# Design review: a nanobody against the propanediol dehydratase medium subunit

## The starting design and its site

The starting design is a nanobody (VHH): QVQLVESGGGLVQVGGSLRLSCVVSGSKLGLLSIGWYRQAPGKRREMVADIDFADDIEYAGSVKGRFTISRDNAKKTSYLQMNNVKPEDTGVYYCRLTLTRVYWGQGTQVTVSS

Its target is the medium subunit of Veillonella propanediol dehydratase, or possibly one domain of it: MEVIIAPKPTIMIYHHPNVSVETIQDLLFGIEEEGIPYSLEARAASDDILLMADEASHASALSVGVGCSADTLVLSYKNLPPHQFIYRLRNYKQAKQTMRALGANAARLVKGNPFKTDPGLEVAF

The predicted pose of the binder on its target:
Amino acid sequence: MEVIIAPKPTIMIYHHPNVSVETIQDLLFGIEEEGIPYSLEARAASDDILLMADEASHASALSVGVGCSADTLVLSYKNLPPHQFIYRLRNYKQAKQTMRALGANAARLVKGNPFKTDPGLEVAF
Amino acid sequence: QVQLVESGGGLVQVGGSLRLSCVVSGSKLGLLSIGWYRQAPGKRREMVADIDFADDIEYAGSVKGRFTISRDNAKKTSYLQMNNVKPEDTGVYYCRLTLTRVYWGQGTQVTVSS
Repeated sequence: MEVIIAPKPTIMIYHHPNVSVETIQDLLFGIEEEGIPYSLEARAASDDILLMADEASHASALSVGVGCSADTLVLSYKNLPPHQFIYRLRNYKQAKQTMRALGANAARLVKGNPFKTDPGLEVAF
Repeated sequence: QVQLVESGGGLVQVGGSLRLSCVVSGSKLGLLSIGWYRQAPGKRREMVADIDFADDIEYAGSVKGRFTISRDNAKKTSYLQMNNVKPEDTGVYYCRLTLTRVYWGQGTQVTVSS
């Protein structure tokens, strides 16, 4: 009998179908450098990026979600009220360093470590 | 400006109970990780209890089963319910919040007497 091993818990990233891994590479590097695993899933394009991030957070066994549209990234977690965010980054293609900070902060939320400060991140606190 | 204010400390008899409160102001987020630490004279500050952003709770082994951490996000308040207190629970109790830096309250004294 084969032992069924549950999938390891990950941060969930929901993205519009036309967003490539290369386009968000620095977000992924930010998460990876903090040592937390992530999963990527393409989802139907929606103008409600805050909802997408919220849905990703509920799908995440680590309770952390990132929503990714063509121009906007949102970091959320499952216990936030609807339509709220922790961090948002608009026009992320022009802000690779800030995108990397956002990824690191997703992982730091999981670990309980202090967030990185970056002036390009729109904060909810 | 983020501020943490502890209250509820005082003198309590061995085996008694006490409830500490930590009120957080100056932050718009009410669901982040918050913890309670304590420091006895001449000793390092140690973790007592922590409740993270996802409501996962951790306790120091010395208090597990006797202390309960909770929070009320609407009031931006964390509570530490201390039951069956022991002399080694004596110390200054601090709450700790992590955002872009670590924030501490001023502390509240708990003294356990026989």

All structures and binding outcomes here come from computational prediction, and none has been measured. Numbering runs sequentially along each chain and follows no antibody scheme.

In the binder's CDR1, Lys28, Leu29 and Leu32 rest against target Ala124, Phe125 and Tyr77, respectively. In CDR2, Phe53 sits among target Ser63, Val64, Tyr77, Leu109 and Val110, while its backbone and binder Asp55 both hydrogen-bond to target Asn79. In CDR3, Thr98 lies against target Asn113 and Pro114. Binder Leu99 shares a backbone hydrogen bond with target Phe115 and, with its neighbour Thr100, contacts target Phe125.

Each round modifies the parent, meaning the best design up to that point.

## CDR2 and CDR3 at the target's loops

Round 1 combines A54L, T98V and R101E, and deserves a look because it is predicted to impair binding. Leu54 meets target Ser63, which alanine only grazes. Val98 keeps threonine's contacts, and Glu101, like arginine, only brushes target Pro114. These contacts reveal no culprit.

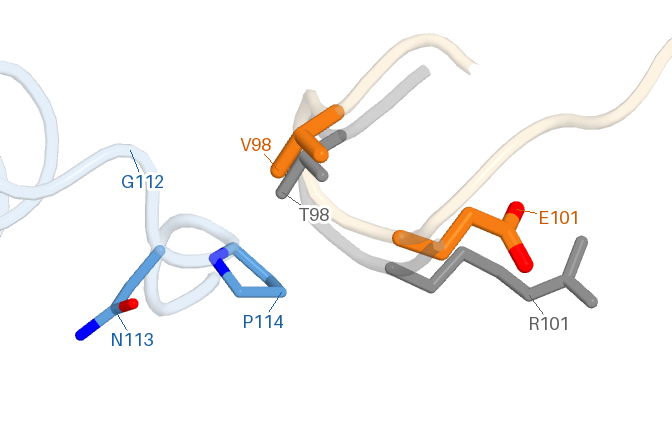
T98V and R101E beside target Gly112, Asn113 and Pro114, with old side chains in gray, new ones in orange and target residues in blue. Only one of the repeated predictions is pictured each time, with dashes for its possible hydrogen bonds; only those that persist from model to model count as bonds in the text.

In round 2, F53Y, D55T and L99G would, on this prediction, make binding much weaker. The variant cannot be placed reliably on the target. All three substitutions alter contacting residues, and glycine removes the side chain that meets target Phe125, but their effects cannot be separated here.

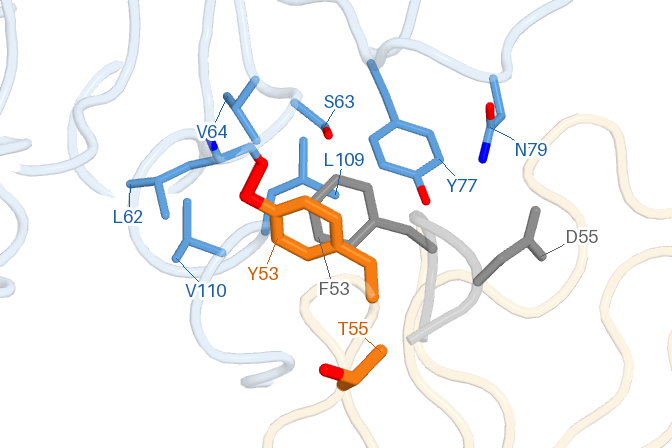
F53Y and D55T near target Ser63, Tyr77, Asn79 and Leu109.

For round 3's variant, A54L alone, the modelled interface binds worse. Leu54 again reaches target Ser63, but binder Phe53 loses that contact and binder Asp55 loses its hydrogen bond to target Asn79. In this parent, the added bulk seems to cost more than it brings.

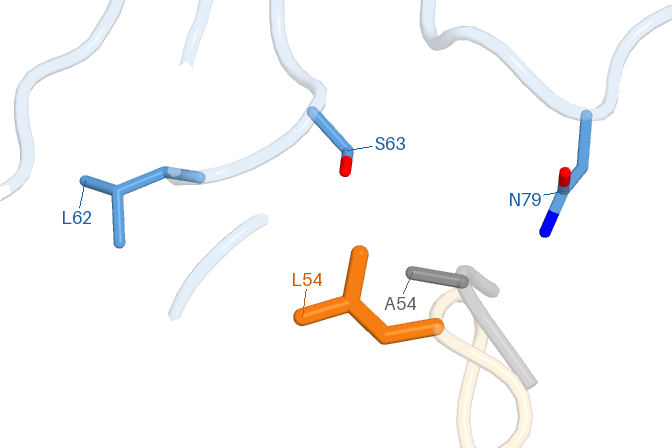
A54L beside target Leu62, Ser63 and Asn79.

## The target's Leu109 to Phe125 stretch

If S33Y, T98V and V102Y are introduced, as in round 4, the predicted verdict for binding is a large improvement. Ser33 has no lasting contact, whereas Tyr33 lies against target Leu109 and Gly112 and hydrogen-bonds to their backbone and that of target Val110. A helix ends here, and its exposed backbone groups plausibly suit a hydroxyl with tyrosine's reach.

Binder Tyr102 settles against target Pro114, which valine scarcely reaches, and Val98 keeps threonine's partners. The new contacts come from the tyrosines, although no substitution is tested alone. All three are carried forward.

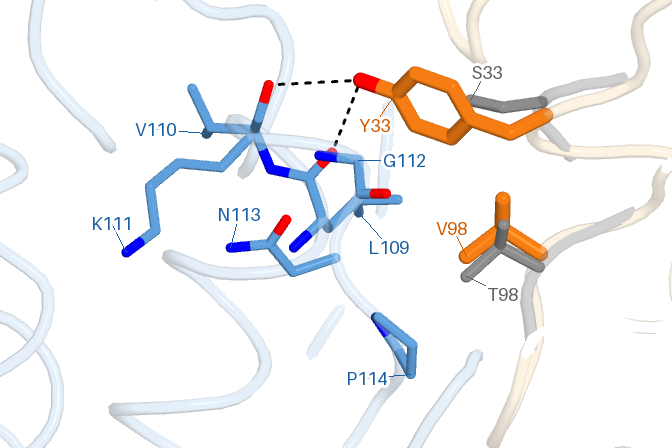
T98V and S33Y along target Leu109 to Pro114.

Round 5's T100F is worth examining because it impairs predicted binding. Thr100 contacts target Thr117 and Phe125. The ring keeps both and adds target Phe115, while binder Lys28 gains contact with target Phe125. These extra contacts do not explain the loss, and threonine stays.

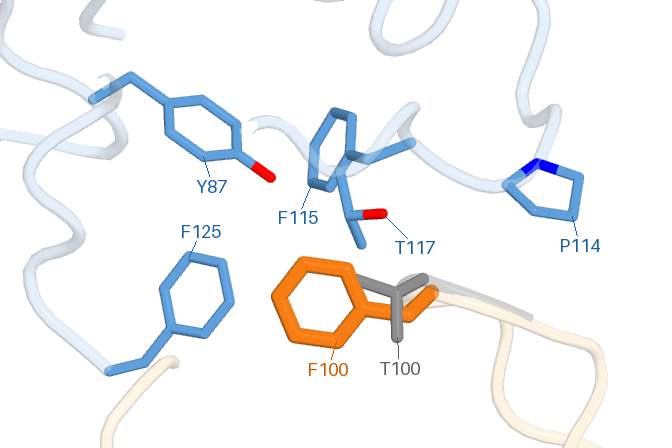
T100F among target Tyr87, Phe115, Thr117 and Phe125.

## Around target Ser63 and Pro114

In round 6, A54L returns and would, by this prediction, make binding stronger. The trade resembles round 3: Leu54 gains firm contact with target Ser63, binder Phe53 loses it, and binder Asp55 gives up its bond to target Asn79. The contacts do not account for the reversal, but the parent now carries round 4's substitutions, so leucine's value appears to depend on context. A54L joins the parent.

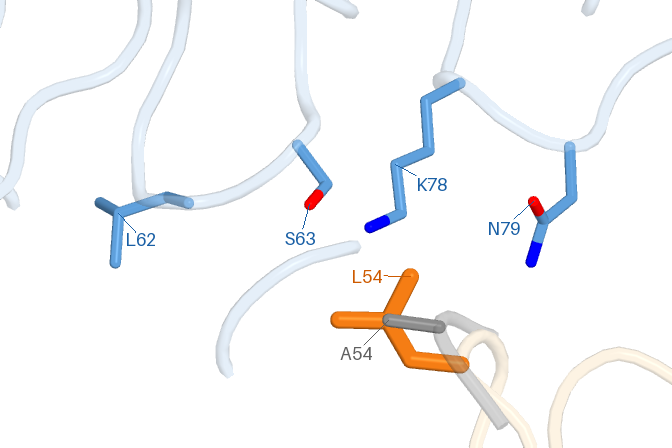
A54L beside target Leu62, Ser63, Lys78 and Asn79.

For the Y102F variant of round 7, the computed interface binds about the same. Either ring rests against target Pro114, suggesting that the hydroxyl contributes little. The parent keeps tyrosine.

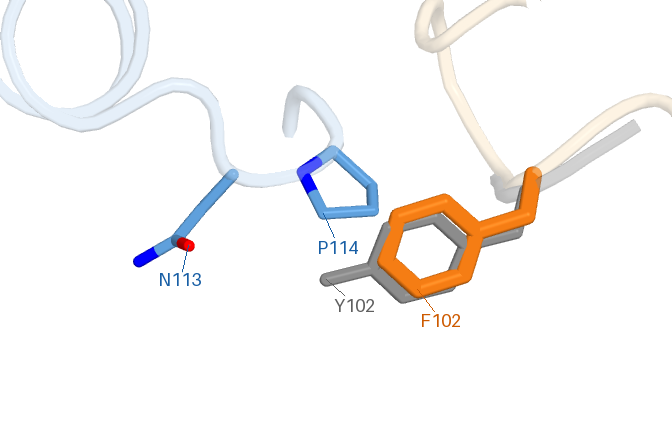
Y102F beside target Asn113 and Pro114.

If L54H is introduced, in round 8, the expected result is impaired binding. Histidine keeps the contact with target Ser63, touches target Leu62, and hydrogen-bonds to both, the latter through its backbone. Binder Phe53 regains target Ser63, but binder Leu32 loses target Phe115. The new bonds may not repay that loss and the cost of stripping water from a polar ring. Leucine stays.

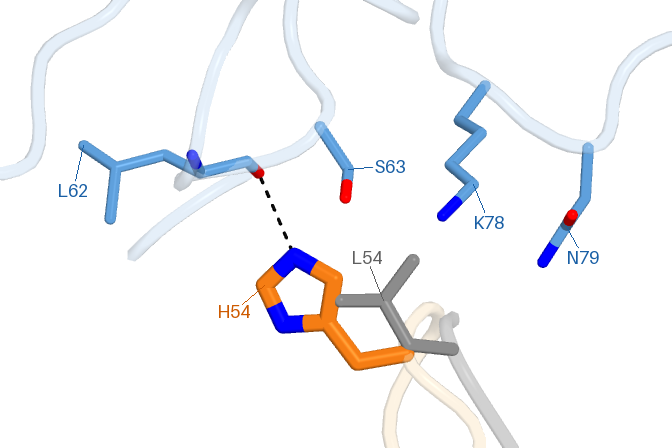
L54H beside target Leu62, Ser63, Lys78 and Asn79.

## CDR1 and CDR3 across target Tyr77, Pro114 and Phe115

Round 9's G30N merits attention because it is predicted to improve binding. Glycine makes no stable contact, while the asparagine hydrogen-bonds to target Tyr77 and the backbone of target Asn79. An amide can both donate and accept hydrogen bonds, which probably suits this polar spot. Binder Leu99 also gains packing against target Phe115, and G30N is carried forward.

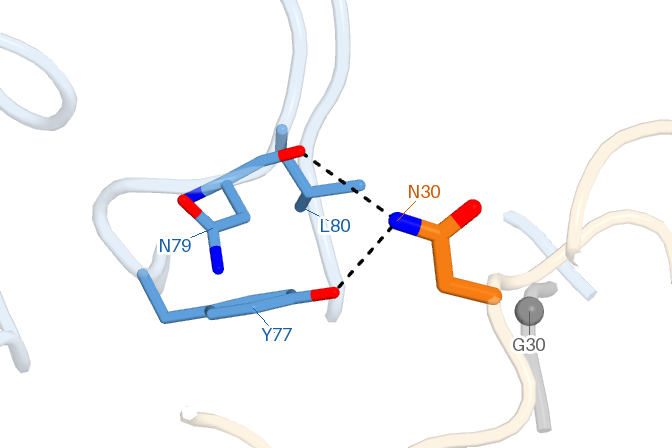
G30N near target Tyr77, Asn79 and Leu80.

On round 10's prediction, Y102W would make binding much weaker. Tryptophan still lies against target Pro114, so the contacts give no explanation. Since tyrosine and phenylalanine perform alike, the larger double ring may fit poorly. The parent stands.

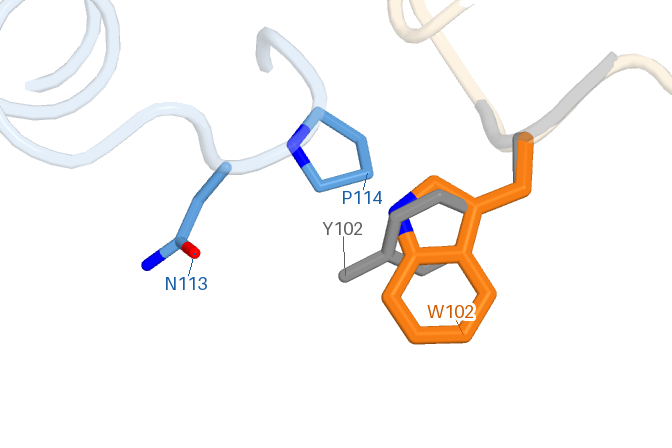
Y102W beside target Asn113 and Pro114.

For round 11's variant, with K28P, L32V and R101S, the modelled interface binds far worse. Pro28 meets target Phe125 more closely than lysine does, and position 101 remains marginal. The shorter Val32 keeps target Tyr77 but loses target Phe115.

Elsewhere, binder Asn30 loses its bond to target Tyr77, and binder Leu99 loses its packing with target Phe115 and Phe125. A loosened hydrophobic cluster is a plausible cause, though no single substitution can be blamed. None is kept.

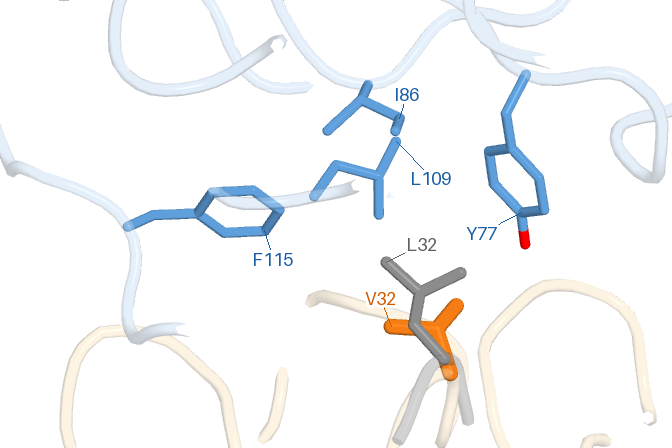
L32V among target Tyr77, Ile86, Leu109 and Phe115.

If S27T, Y33G and V98I are introduced, in round 12, the computed verdict is severe impairment. No dependable bound arrangement emerges. In the parent, Ser27 only skims target Phe125, and Val98 contacts target Asn113 and Pro114. Removing Tyr33 from the target's helix end is the likeliest cause, but it is not isolated. The parent is unchanged.

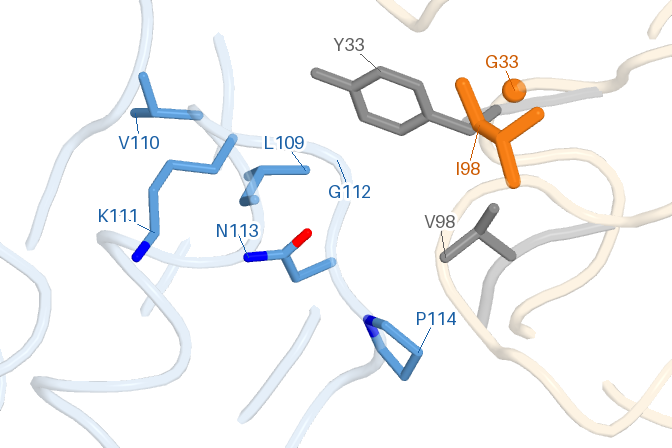
Y33G and V98I laid onto the parent's pose, along target Leu109 to Pro114.

Round 13's L32I is worth a look because it weakens predicted binding. Like valine, isoleucine keeps target Tyr77 and loses target Phe115. Binder Leu29 also loses target Ile86, and binder Asn30 again loses its bond to target Tyr77. Isoleucine matches leucine in size, so branching next to the backbone may be the problem. Leucine remains.

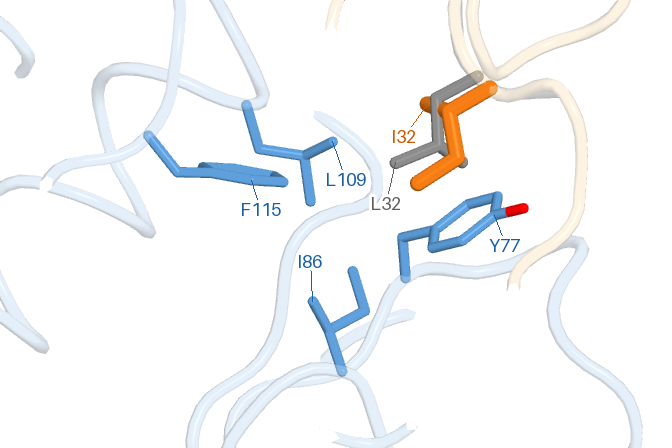
L32I among target Tyr77, Ile86, Leu109 and Phe115.

In round 14, Y102D would make binding far weaker, according to the prediction. The variant has no credible placement on the target. A short, charged side chain is presumably a poor replacement for a ring against the nonpolar face of target Pro114. Tyrosine stays.

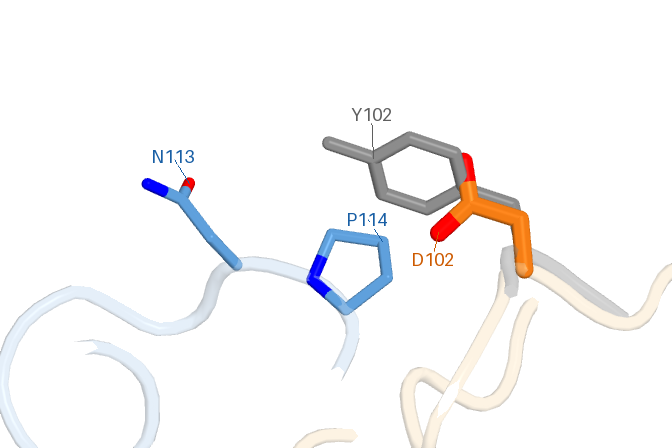
Y102D laid onto the parent's pose, beside target Asn113 and Pro114.

For round 15's combination of D55F, L99I and R101M, the interface is predicted to bind far worse. Its geometry is too uncertain to read. The parent's Asp55 and Arg101 hardly meet the target, whereas Leu99 engages target Phe115 and Phe125. That makes L99I a suspect, though an unproven one, and all three are dropped.

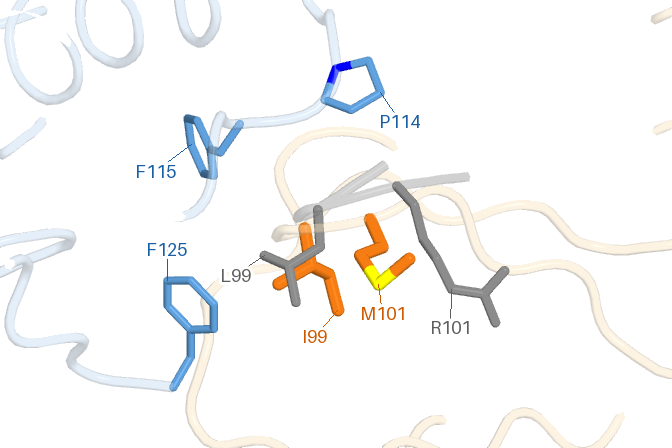
L99I and R101M laid onto the parent's pose, near target Pro114, Phe115 and Phe125.

## The patch around target Val64

If F53Y is introduced alone, in round 16, the predicted verdict is essentially no change. Tyrosine keeps the contacts with target Val64, Tyr77, Leu109 and Val110, and adds a hydrogen bond to the backbone of target Leu62. That bond may merely offset the cost of burying a hydroxyl. The parent keeps phenylalanine.

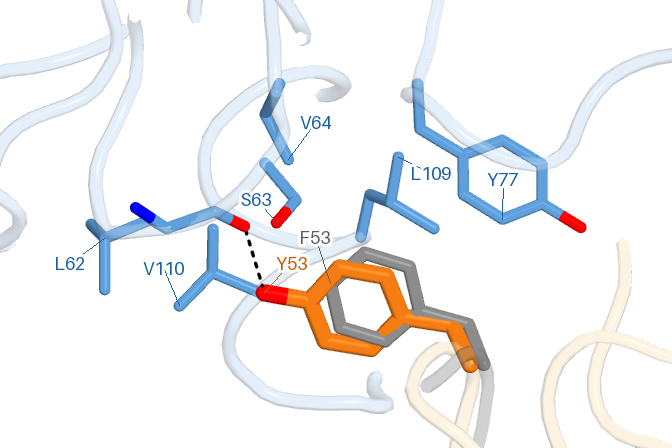
F53Y among target Leu62, Val64, Tyr77, Leu109 and Val110.

## The whole interface

The best design comes from round 9 and carries G30N, S33Y, A54L, T98V and V102Y. It is predicted to bind far better than the starting design, with a confidently modelled interface.

Its sequence is: QVQLVESGGGLVQVGGSLRLSCVVSGSKLNLLYIGWYRQAPGKRREMVADIDFLDDIEYAGSVKGRFTISRDNAKKTSYLQMNNVKPEDTGVYYCRLVLTRYYWGQGTQVTVSS

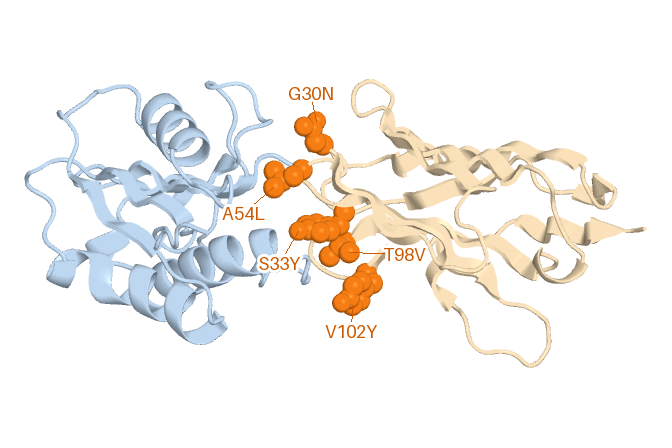
The final complex, with the target in pale blue, the binder in pale orange and side chains that differ from the start as orange spheres.

The predictions favor a binder that covers the target's nonpolar patches with closely fitted side chains. That means phenylalanine or tyrosine at binder position 53 for the target Val64 patch, either ring at 102 for target Pro114, and leucine at 32 to span target Tyr77 and Phe115. Binder Leu29, Val98, Leu99 and Thr100 complete the surface, with Leu99 also bonding to the target's backbone. Leucine at 54 helps only once round 4's substitutions are present.

The favored polar contacts are binder Asn30 at target Tyr77 and Asn79 and, on evidence from combined substitutions, binder Tyr33 at the target's helix end. The predictions discourage tryptophan or aspartate at 102, phenylalanine at 100, histidine at 54, branching next to the backbone at 32, and probably any loss of Tyr33 or Leu99. Extra contacts alone do not ensure better predicted binding, so each addition should be weighed against what its neighbours give up.